Scientist: Which surface of the target does the binder cover?

Colleague: The target is an iron-only hydrogenase system regulator from Bacillota, possibly just one domain of it. The binder, a nanobody, covers two largely acidic helical stretches and an adjoining loop. All structures and binding effects here come from computation rather than measurement.

Scientist: The target sequence is: MKSSVISLVLDKRTEDAPDVQEVLTRNGCLIRVRLGVHDVKGCSDNGLIILVVEGDETEIQSFIDDLKQFPRVRVNHMDL

The starting nanobody is: EVQLVESGGGLVQAGGSLRLSCVASGIILSLGANAWYRQPPGNERDWVATIYRTKTTYADSVKGRFTVSRDNAKNTLYLQMNSLEPEDTATYYCWDGKKQIWGQGTLVTVSS

This is the structural model for those sequences.
């Protein structure tokens, strides 16, 4: 059992968010917390998503790798 | 063995067209996002286009001129390049996001 914090920065949020959401949905059992942050002024096309995930280390890594498939999404994580 | 092999590069005059192919073996392309990148001479590798499931996305510099597609039966990724400009001169690389692997590249030279 492992916990991690994952940050996702979407540089083209409106265009890429549906694909990112599909990956989040497939991995929903790992996600304990999901926070979304927009630039409230003008509702910019940048997005930030913070996830707290818990589960098997291999499943968490597979989830991170799936997110890294999107060239305009910057993925970072920190193991807890 | 997992491998991506690009082909279809060559010399073409400005305004011309080329179609690049990337044949995958040892993986199934449709399970992940697949992309084309390019590296102009003396520069870093730049993203060009991605296909994920049925959705395609493009770098601004190629929108309207390039089309990415995939034939799942042939396990092959394509890049149709129209209205080529000298600035499109680069080595073009195929990328599979699920395995995060690269092909060896195919050179495209666009003469003025």
């Amino acid at each position: 059992m492992k916990s991690s914090v994952i940050s996702l920065v979407l540089d083209k949020r409106t265009e890429d968010a549906p694909d990112v959401q599909e990956v989040l949905t497939r991995n929903g059992c790992l996600i304990r917390v999901r926070l979304g942050v927009h630039d409230v002024k003008g509702c910019s096309d940048n997005g930030l998503i913070i996830l707290v995930v818990e589960g098997d280390e291999t499943e968490i890594q597979s989830f991170i790798d799936d997110l890294k498939q999107f060239p305009r999404v910057r993925v970072n994580h920190m193991d807890l | 063995e997992v491998q991506l092999v690009e082909s279809g590069g060559g010399l073409v005059q400005a305004g011309g067209s080329l179609r690049l192919s990337c044949v995958a073996s040892g993986i199934i392309l449709s399970l992940g996002a697949n992309a084309w990148y390019r590296q102009p001479p003396g520069n870093e590798r730049d993203w060009v286009a991605t296909i994920y499931r049925t959705k395609t996305t493009y770098a601004d510099s190629v929108k309207g001129r390039f089309t990415v597609s995939r034939d799942n039966a042939k396990n092959t990724l394509y890049l149709q390049m129209n209205s080529l400009e000298p600035e499109d001169t680069a080595t073009y690389y195929c990328w599979d996001g699920k395995k995060q692997i690269w092909g060896q590249g195919t050179l495209v030279t666009v003469s003025s």

Numbering each chain sequentially, without an antibody scheme, what touches what?

Colleague: In the binder's CDR2, Tyr52, Arg53 and Lys55 meet the target helix bearing Glu15, Asp19 and Glu22. Binder Thr57 and framework Trp47 rest on the target loop around Arg72. Binder Ala33 in CDR1, with Trp95 and Lys98 in CDR3, surrounds target Gln69, and Lys98 also pairs with target Asp66.

Scientist: Taking that as the working design, how do p.Ala33Leu and p.Gly97Asn together affect complex formation?

Colleague: It is predicted to be strongly disfavoured. Binder Ala33 packs against target Gln69 and hydrogen-bonds to it through the backbone, while Gly97 grazes the same residue. The variant has no reliable docked arrangement. Crowding is plausible, but either mutation could be responsible.

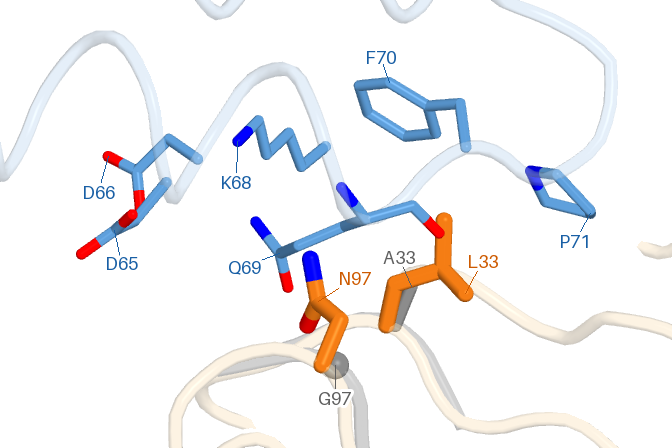
Mutations p.Ala33Leu and p.Gly97Asn are overlaid on the earlier pose near Gln69 and Phe70, with old side chains gray, new ones orange and target residues blue. In every panel, a dashed line is a polar contact in that particular model; the text counts only contacts that most of the models share.

Scientist: What happens to affinity with p.Tyr52Phe and p.Thr57Gly?

Colleague: Predicted affinity falls. Phe52 keeps the packing on target Asp19 and Phe70 but lacks the hydroxyl that bonds to Glu22. Gly57 gives up threonine's contact with target Arg72. Binder Thr50 newly touches target Pro71, apparently too little to compensate.

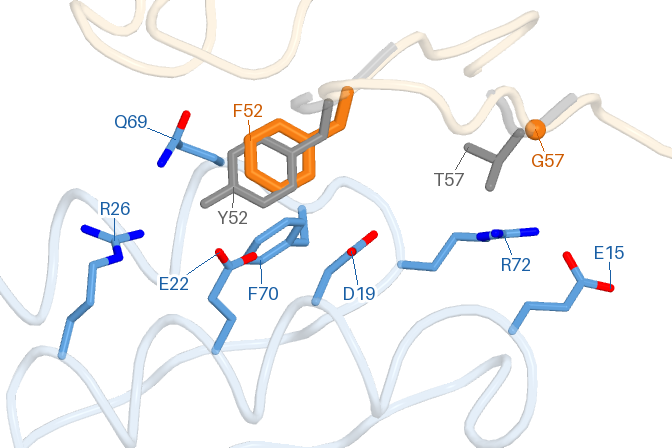
Mutations p.Tyr52Phe and p.Thr57Gly are shown with target Asp19, Glu22, Phe70 and Arg72.

Scientist: Does p.Tyr52Ile improve recognition of the target?

Colleague: No, predicted recognition worsens, and the binder's placement becomes uncertain. I infer that branched isoleucine cannot reproduce the flat ring's fit against target Asp19 and Phe70.

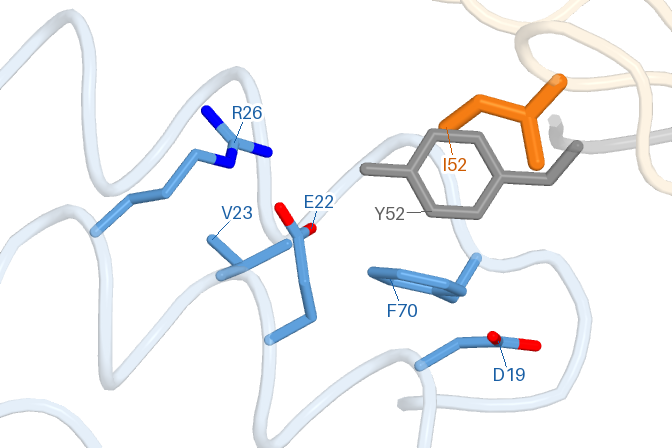
Mutation p.Tyr52Ile is shown with target Asp19, Glu22 and Phe70.

Scientist: Do p.Gly32Tyr and p.Tyr52Thr make the association less stable?

Colleague: Yes, much less stable in the prediction, with no dependable pose. The variant removes the ring at binder position 52 and adds bulk where Gly32 only brushes target Gln69. Both could contribute.

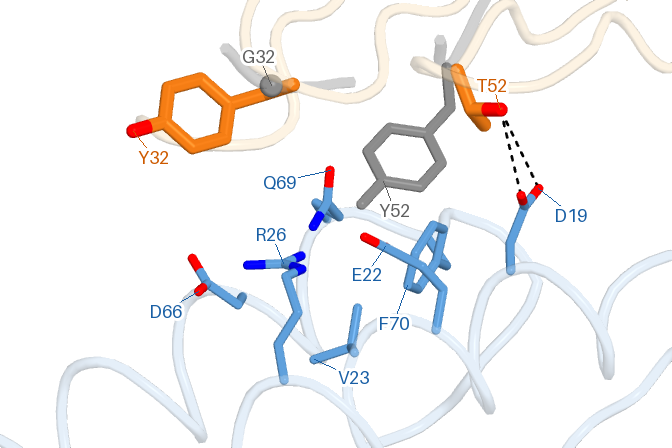
Mutations p.Gly32Tyr and p.Tyr52Thr are shown with target Asp19, Glu22, Gln69 and Phe70.

Scientist: Does p.Gly97Ala render the binder less effective?

Colleague: Yes, it is expected to bind far less effectively. One added methyl group leaves no convincing pose. Gly97's faint contact with target Gln69 doesn't explain that. Perhaps there is no room, or CDR3 needs a backbone shape that only glycine adopts easily.

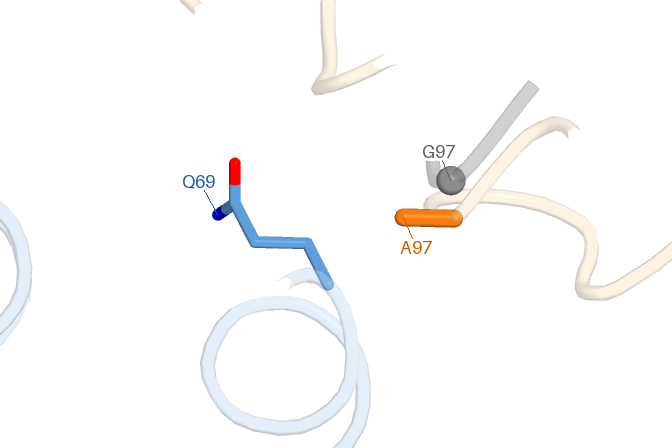
Mutation p.Gly97Ala is shown beside target Gln69.

Scientist: What do p.Ala33Val and p.Thr57Arg do to complex formation?

Colleague: They are predicted to leave it essentially unaffected. Val33 keeps the contacts with target Gln69 and adds Phe70. Arg57 forms salt bridges with target Glu15 and Asp16, but sits near the positive Arg72, and binder Lys55 loses its hydrogen bond to Glu15's backbone. Gains and costs may cancel, so the working design stays.

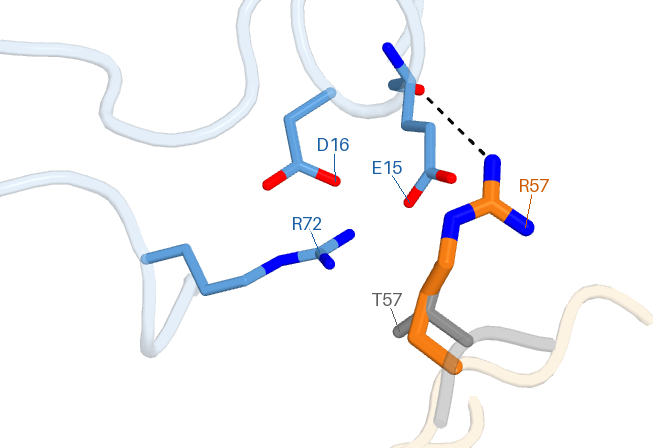
Mutation p.Thr57Arg is shown with target Glu15, Asp16 and Arg72.

Scientist: How does affinity respond to p.Arg53Leu with p.Tyr58Lys?

Colleague: Predicted affinity holds about steady, and neither is kept. Leu53 gives up arginine's salt bridge with target Glu22, but also removes a positive charge near target Arg26, possibly an even trade. Binder position 58 only skims target Arg72 with either side chain.

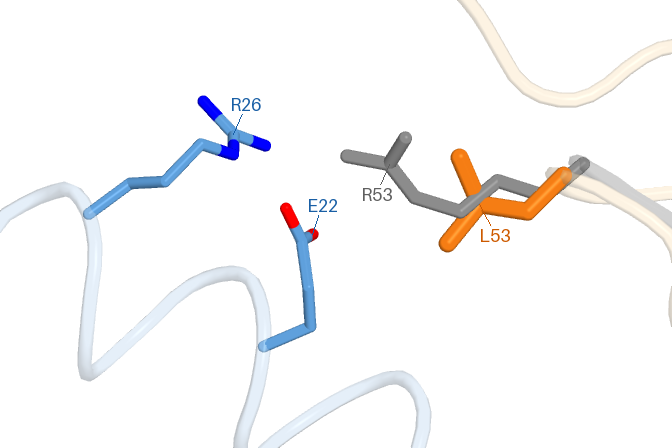
Mutation p.Arg53Leu is shown with target Glu22 and Arg26.

Scientist: Is recognition improved by p.Gly97Gln?

Colleague: No, it is predicted to worsen sharply. Glutamine can make hydrogen bonds, yet glycine's light touch on target Gln69 gives way to an unsettled pose. As with alanine, having a side chain at all may be the trouble.

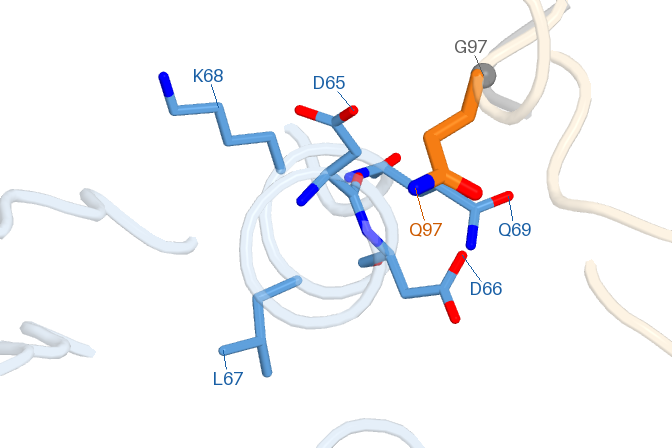
Mutation p.Gly97Gln is overlaid on the earlier pose near target Asp65, Lys68 and Gln69.

Scientist: Is the association destabilised by p.Gly97His plus p.Lys98Arg?

Colleague: Yes, the modelled association becomes far less stable, with no trustworthy pose. Arginine could in principle preserve binder Lys98's salt bridge to target Asp66. Losing Gly97 may be explanation enough, so this says little about Arg98.

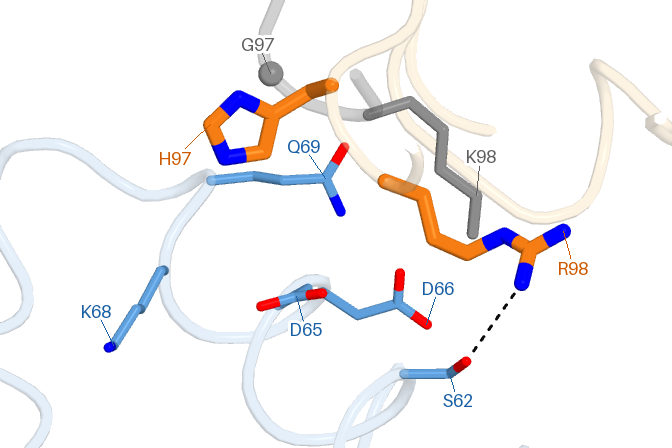
Mutations p.Gly97His and p.Lys98Arg are shown with target Asp65, Asp66 and Gln69.

Scientist: Is the binder less effective with p.Tyr58Ile?

Colleague: No, it is predicted to be about equally effective. Tyr58 hardly reaches target Arg72, and Ile58 makes no lasting contact, so little seems at stake. The working design keeps tyrosine.

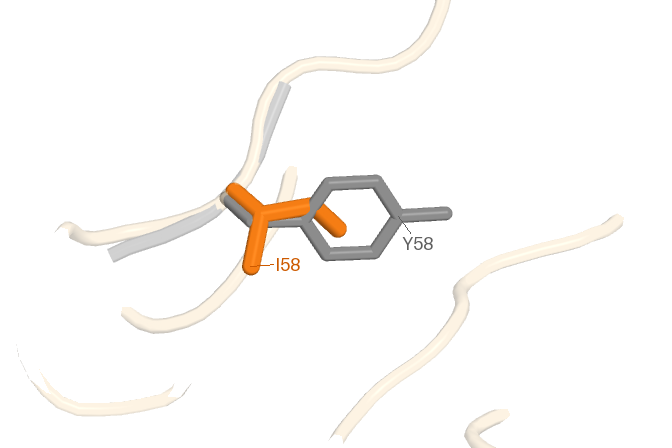
Mutation p.Tyr58Ile is shown with no target residue close enough to be drawn.

Scientist: What is the outlook for complex formation with p.Tyr58Trp and p.Gly97Tyr?

Colleague: It is predicted to be heavily disfavoured. The original residues only graze target Arg72 and Gln69, yet the variant cannot be placed with confidence. Given the single mutations, I suspect the loss of binder Gly97, though Trp58 isn't tested alone.

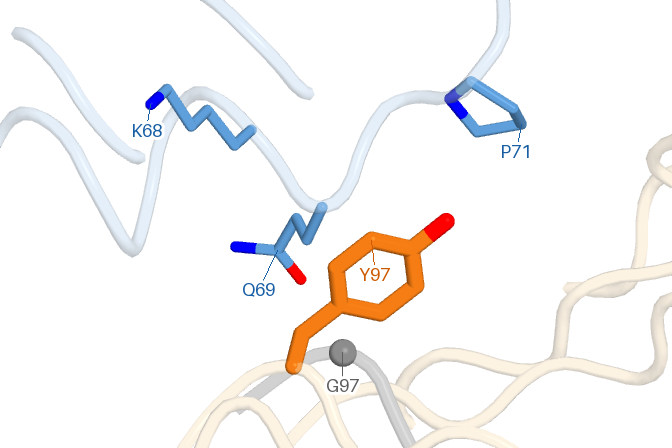
Mutation p.Gly97Tyr is shown with target Lys68, Gln69 and Pro71.

Scientist: How does affinity change with p.Tyr52Phe and p.Thr57His?

Colleague: Predicted affinity rises, and this becomes the working design. Phe52 loses the hydrogen bond to target Glu22 but packs against it, as well as Asp19 and Phe70. His57 rests on target Glu15, whereas threonine lay against Arg72. Binder Tyr37 gains contact with target Pro71, and Lys55 loses its bond to Glu15's backbone. Phe52 fared worse alongside Gly57, so position 57 evidently matters, perhaps because histidine's ring can reach the acidic helix.

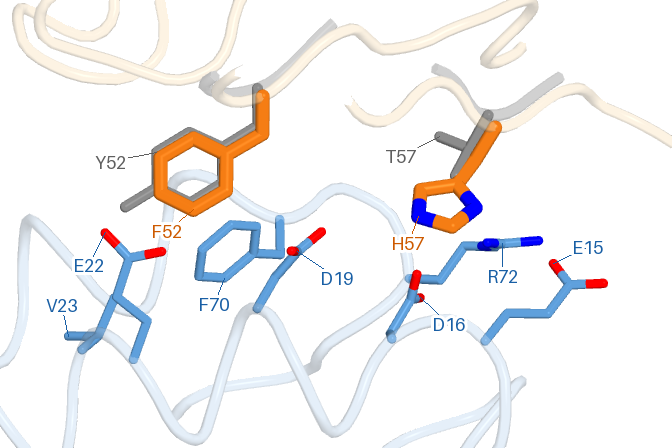
Mutations p.Tyr52Phe and p.Thr57His are shown with target Glu15, Asp19, Glu22, Phe70 and Arg72.

Scientist: On that background, do p.Ile28Asp and p.Gln100Lys improve recognition?

Colleague: Yes, predicted recognition improves, and both join the working design. Lys100 keeps glutamine's hydrogen bond to the backbone of target Asp65 and adds packing against that residue, although binder Tyr37 leaves target Pro71. A long, positive side chain plausibly suits this acidic spot. Binder position 28 makes no persistent contact before or after, but its share can't be separated out.

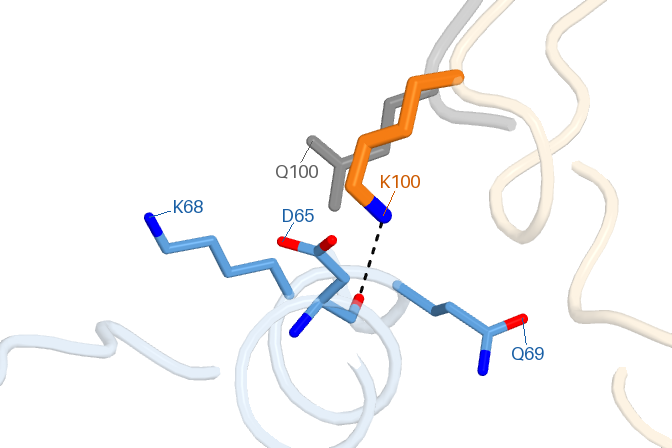
Mutation p.Gln100Lys is shown with target Asp65, Lys68 and Gln69.

Scientist: Do p.Phe52Tyr and p.Arg53Lys weaken the association?

Colleague: No, computed stability is about the same. Tyr52 keeps the ring's packing and hydrogen-bonds to target Glu22 and Arg26. Lys53 retains the Glu22 salt bridge without arginine's close approach to Arg26. The contacts look better, but bring no clear gain, so Phe52 and Arg53 stay.

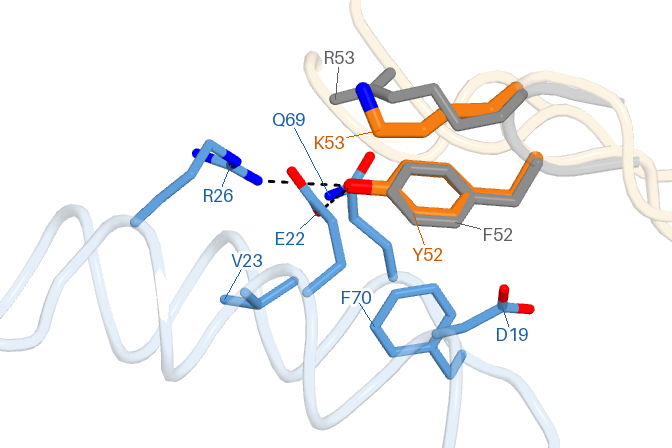
Mutations p.Phe52Tyr and p.Arg53Lys are shown with target Asp19, Glu22, Arg26 and Phe70.

Scientist: Do p.Gly32Asn and p.Tyr58Gln make the binder less effective?

Colleague: Yes, far less effective by prediction. Asn32 brushes target Gln69 just as glycine does, Gln58 loses a marginal contact with target Arg72, and binder His57 gains a hydrogen bond to Arg72. Those contacts don't explain the drop. Since position 58 accepts other residues, CDR1 may need its glycine, but that is an inference.

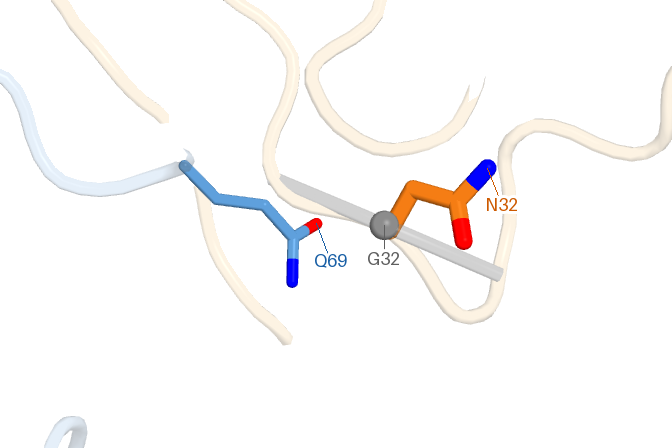
Mutation p.Gly32Asn is shown beside target Gln69.

Scientist: How does complex formation fare with p.Lys55Arg?

Colleague: It is predicted to be favoured, and the working design takes it up. In this background Lys55 scarcely reaches target Pro18 and Asp19. Arg55 packs against Pro18 and forms a salt bridge with Asp19, while binder Ala33 gains contact with target Phe70. Arginine's longer reach and broad charged tip probably fit this part of the helix better.

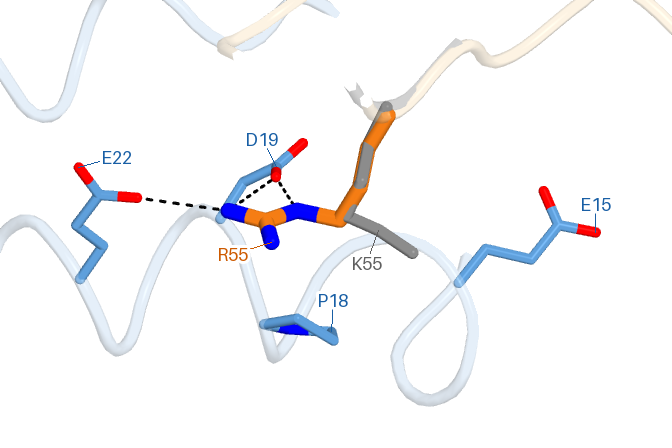
Mutation p.Lys55Arg is shown with target Glu15, Pro18, Asp19 and Glu22.

Scientist: Where does affinity go with p.Arg53Tyr and p.Arg55Met?

Colleague: Predicted affinity falls steeply, and no credible pose emerges. The variant removes the charges that pair with target Glu22 and Asp19. An earlier variant tolerates leucine at binder position 53, so the cause may be losing Arg55, losing both charges together, or tyrosine's bulk.

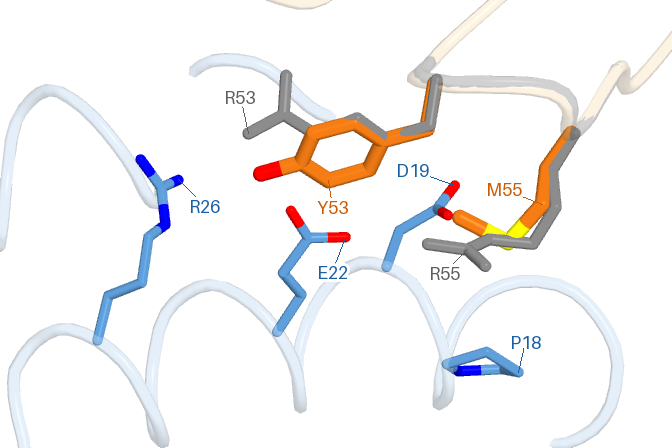
Mutations p.Arg53Tyr and p.Arg55Met are overlaid on the earlier pose near target Pro18, Asp19, Glu22 and Arg26.

Scientist: Does p.Gly97Leu give better recognition?

Colleague: No, modelled recognition is much worse. Where glycine skims target Gln69, leucine leaves the docking unresolved. Small, polar and large hydrophobic replacements all fare poorly, which suggests a constraint of space or backbone shape.

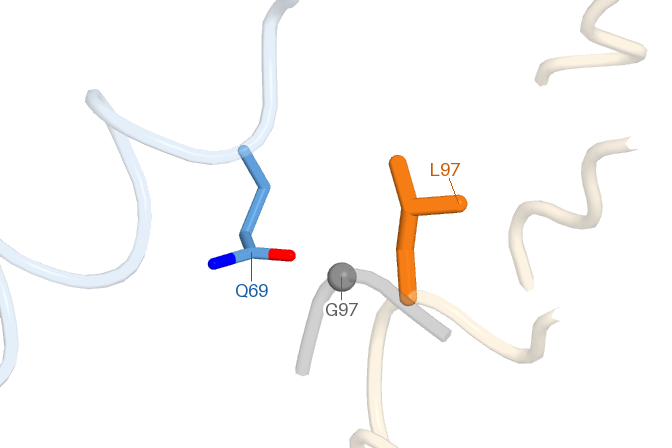
Mutation p.Gly97Leu is shown beside target Gln69.

Scientist: Which design comes out best overall?

Colleague: The one carrying p.Ile28Asp, p.Tyr52Phe, p.Lys55Arg, p.Thr57His and p.Gln100Lys. It is predicted to bind far better than the starting nanobody, with a confidently modelled interface.

Its sequence is: EVQLVESGGGLVQAGGSLRLSCVASGIDLSLGANAWYRQPPGNERDWVATIFRTRTHYADSVKGRFTVSRDNAKNTLYLQMNSLEPEDTATYYCWDGKKKIWGQGTLVTVSS

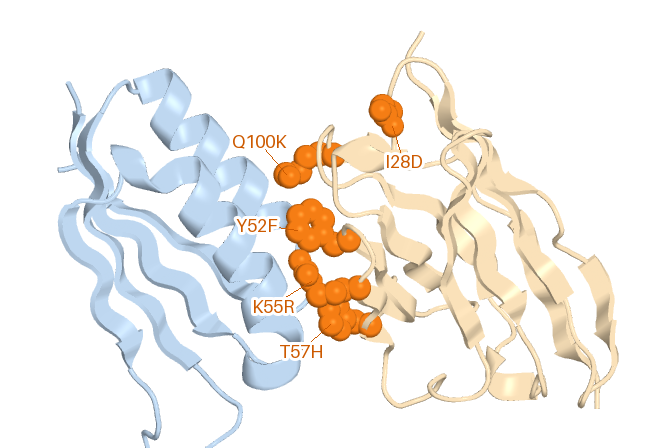
The whole final complex is shown with the target pale blue, the binder pale orange and side chains that differ from the start as orange spheres.

Scientist: So what does this target want from a binder?

Colleague: Along the first helix, the predictions favour an aromatic ring at binder position 52, phenylalanine or tyrosine, lying against target Asp19, Glu22 and Phe70. They favour Arg55 against target Pro18 and Asp19, and His57, which in the final model packs on Glu15 and hydrogen-bonds to Asp19. Binder Lys63 also pairs with target Glu15 there. Arg53 pairs with target Glu22 but seems more replaceable, perhaps because target Arg26 is close.

On the other helix and the loop, the favoured design puts Lys98 and Lys100 at target Asp66 and Asp65, Trp95 and a small residue at position 33 against Gln69, and Trp47 on Pro71 and Arg72.

The predictions argue against replacing binder Gly97, losing the ring at 52, or swapping both arginines at 53 and 55 for neutral residues. More tentatively, they favour keeping Gly32. Extra salt bridges and hydrogen bonds don't guarantee a predicted gain, and a glycine that hardly meets the target can still be one to preserve.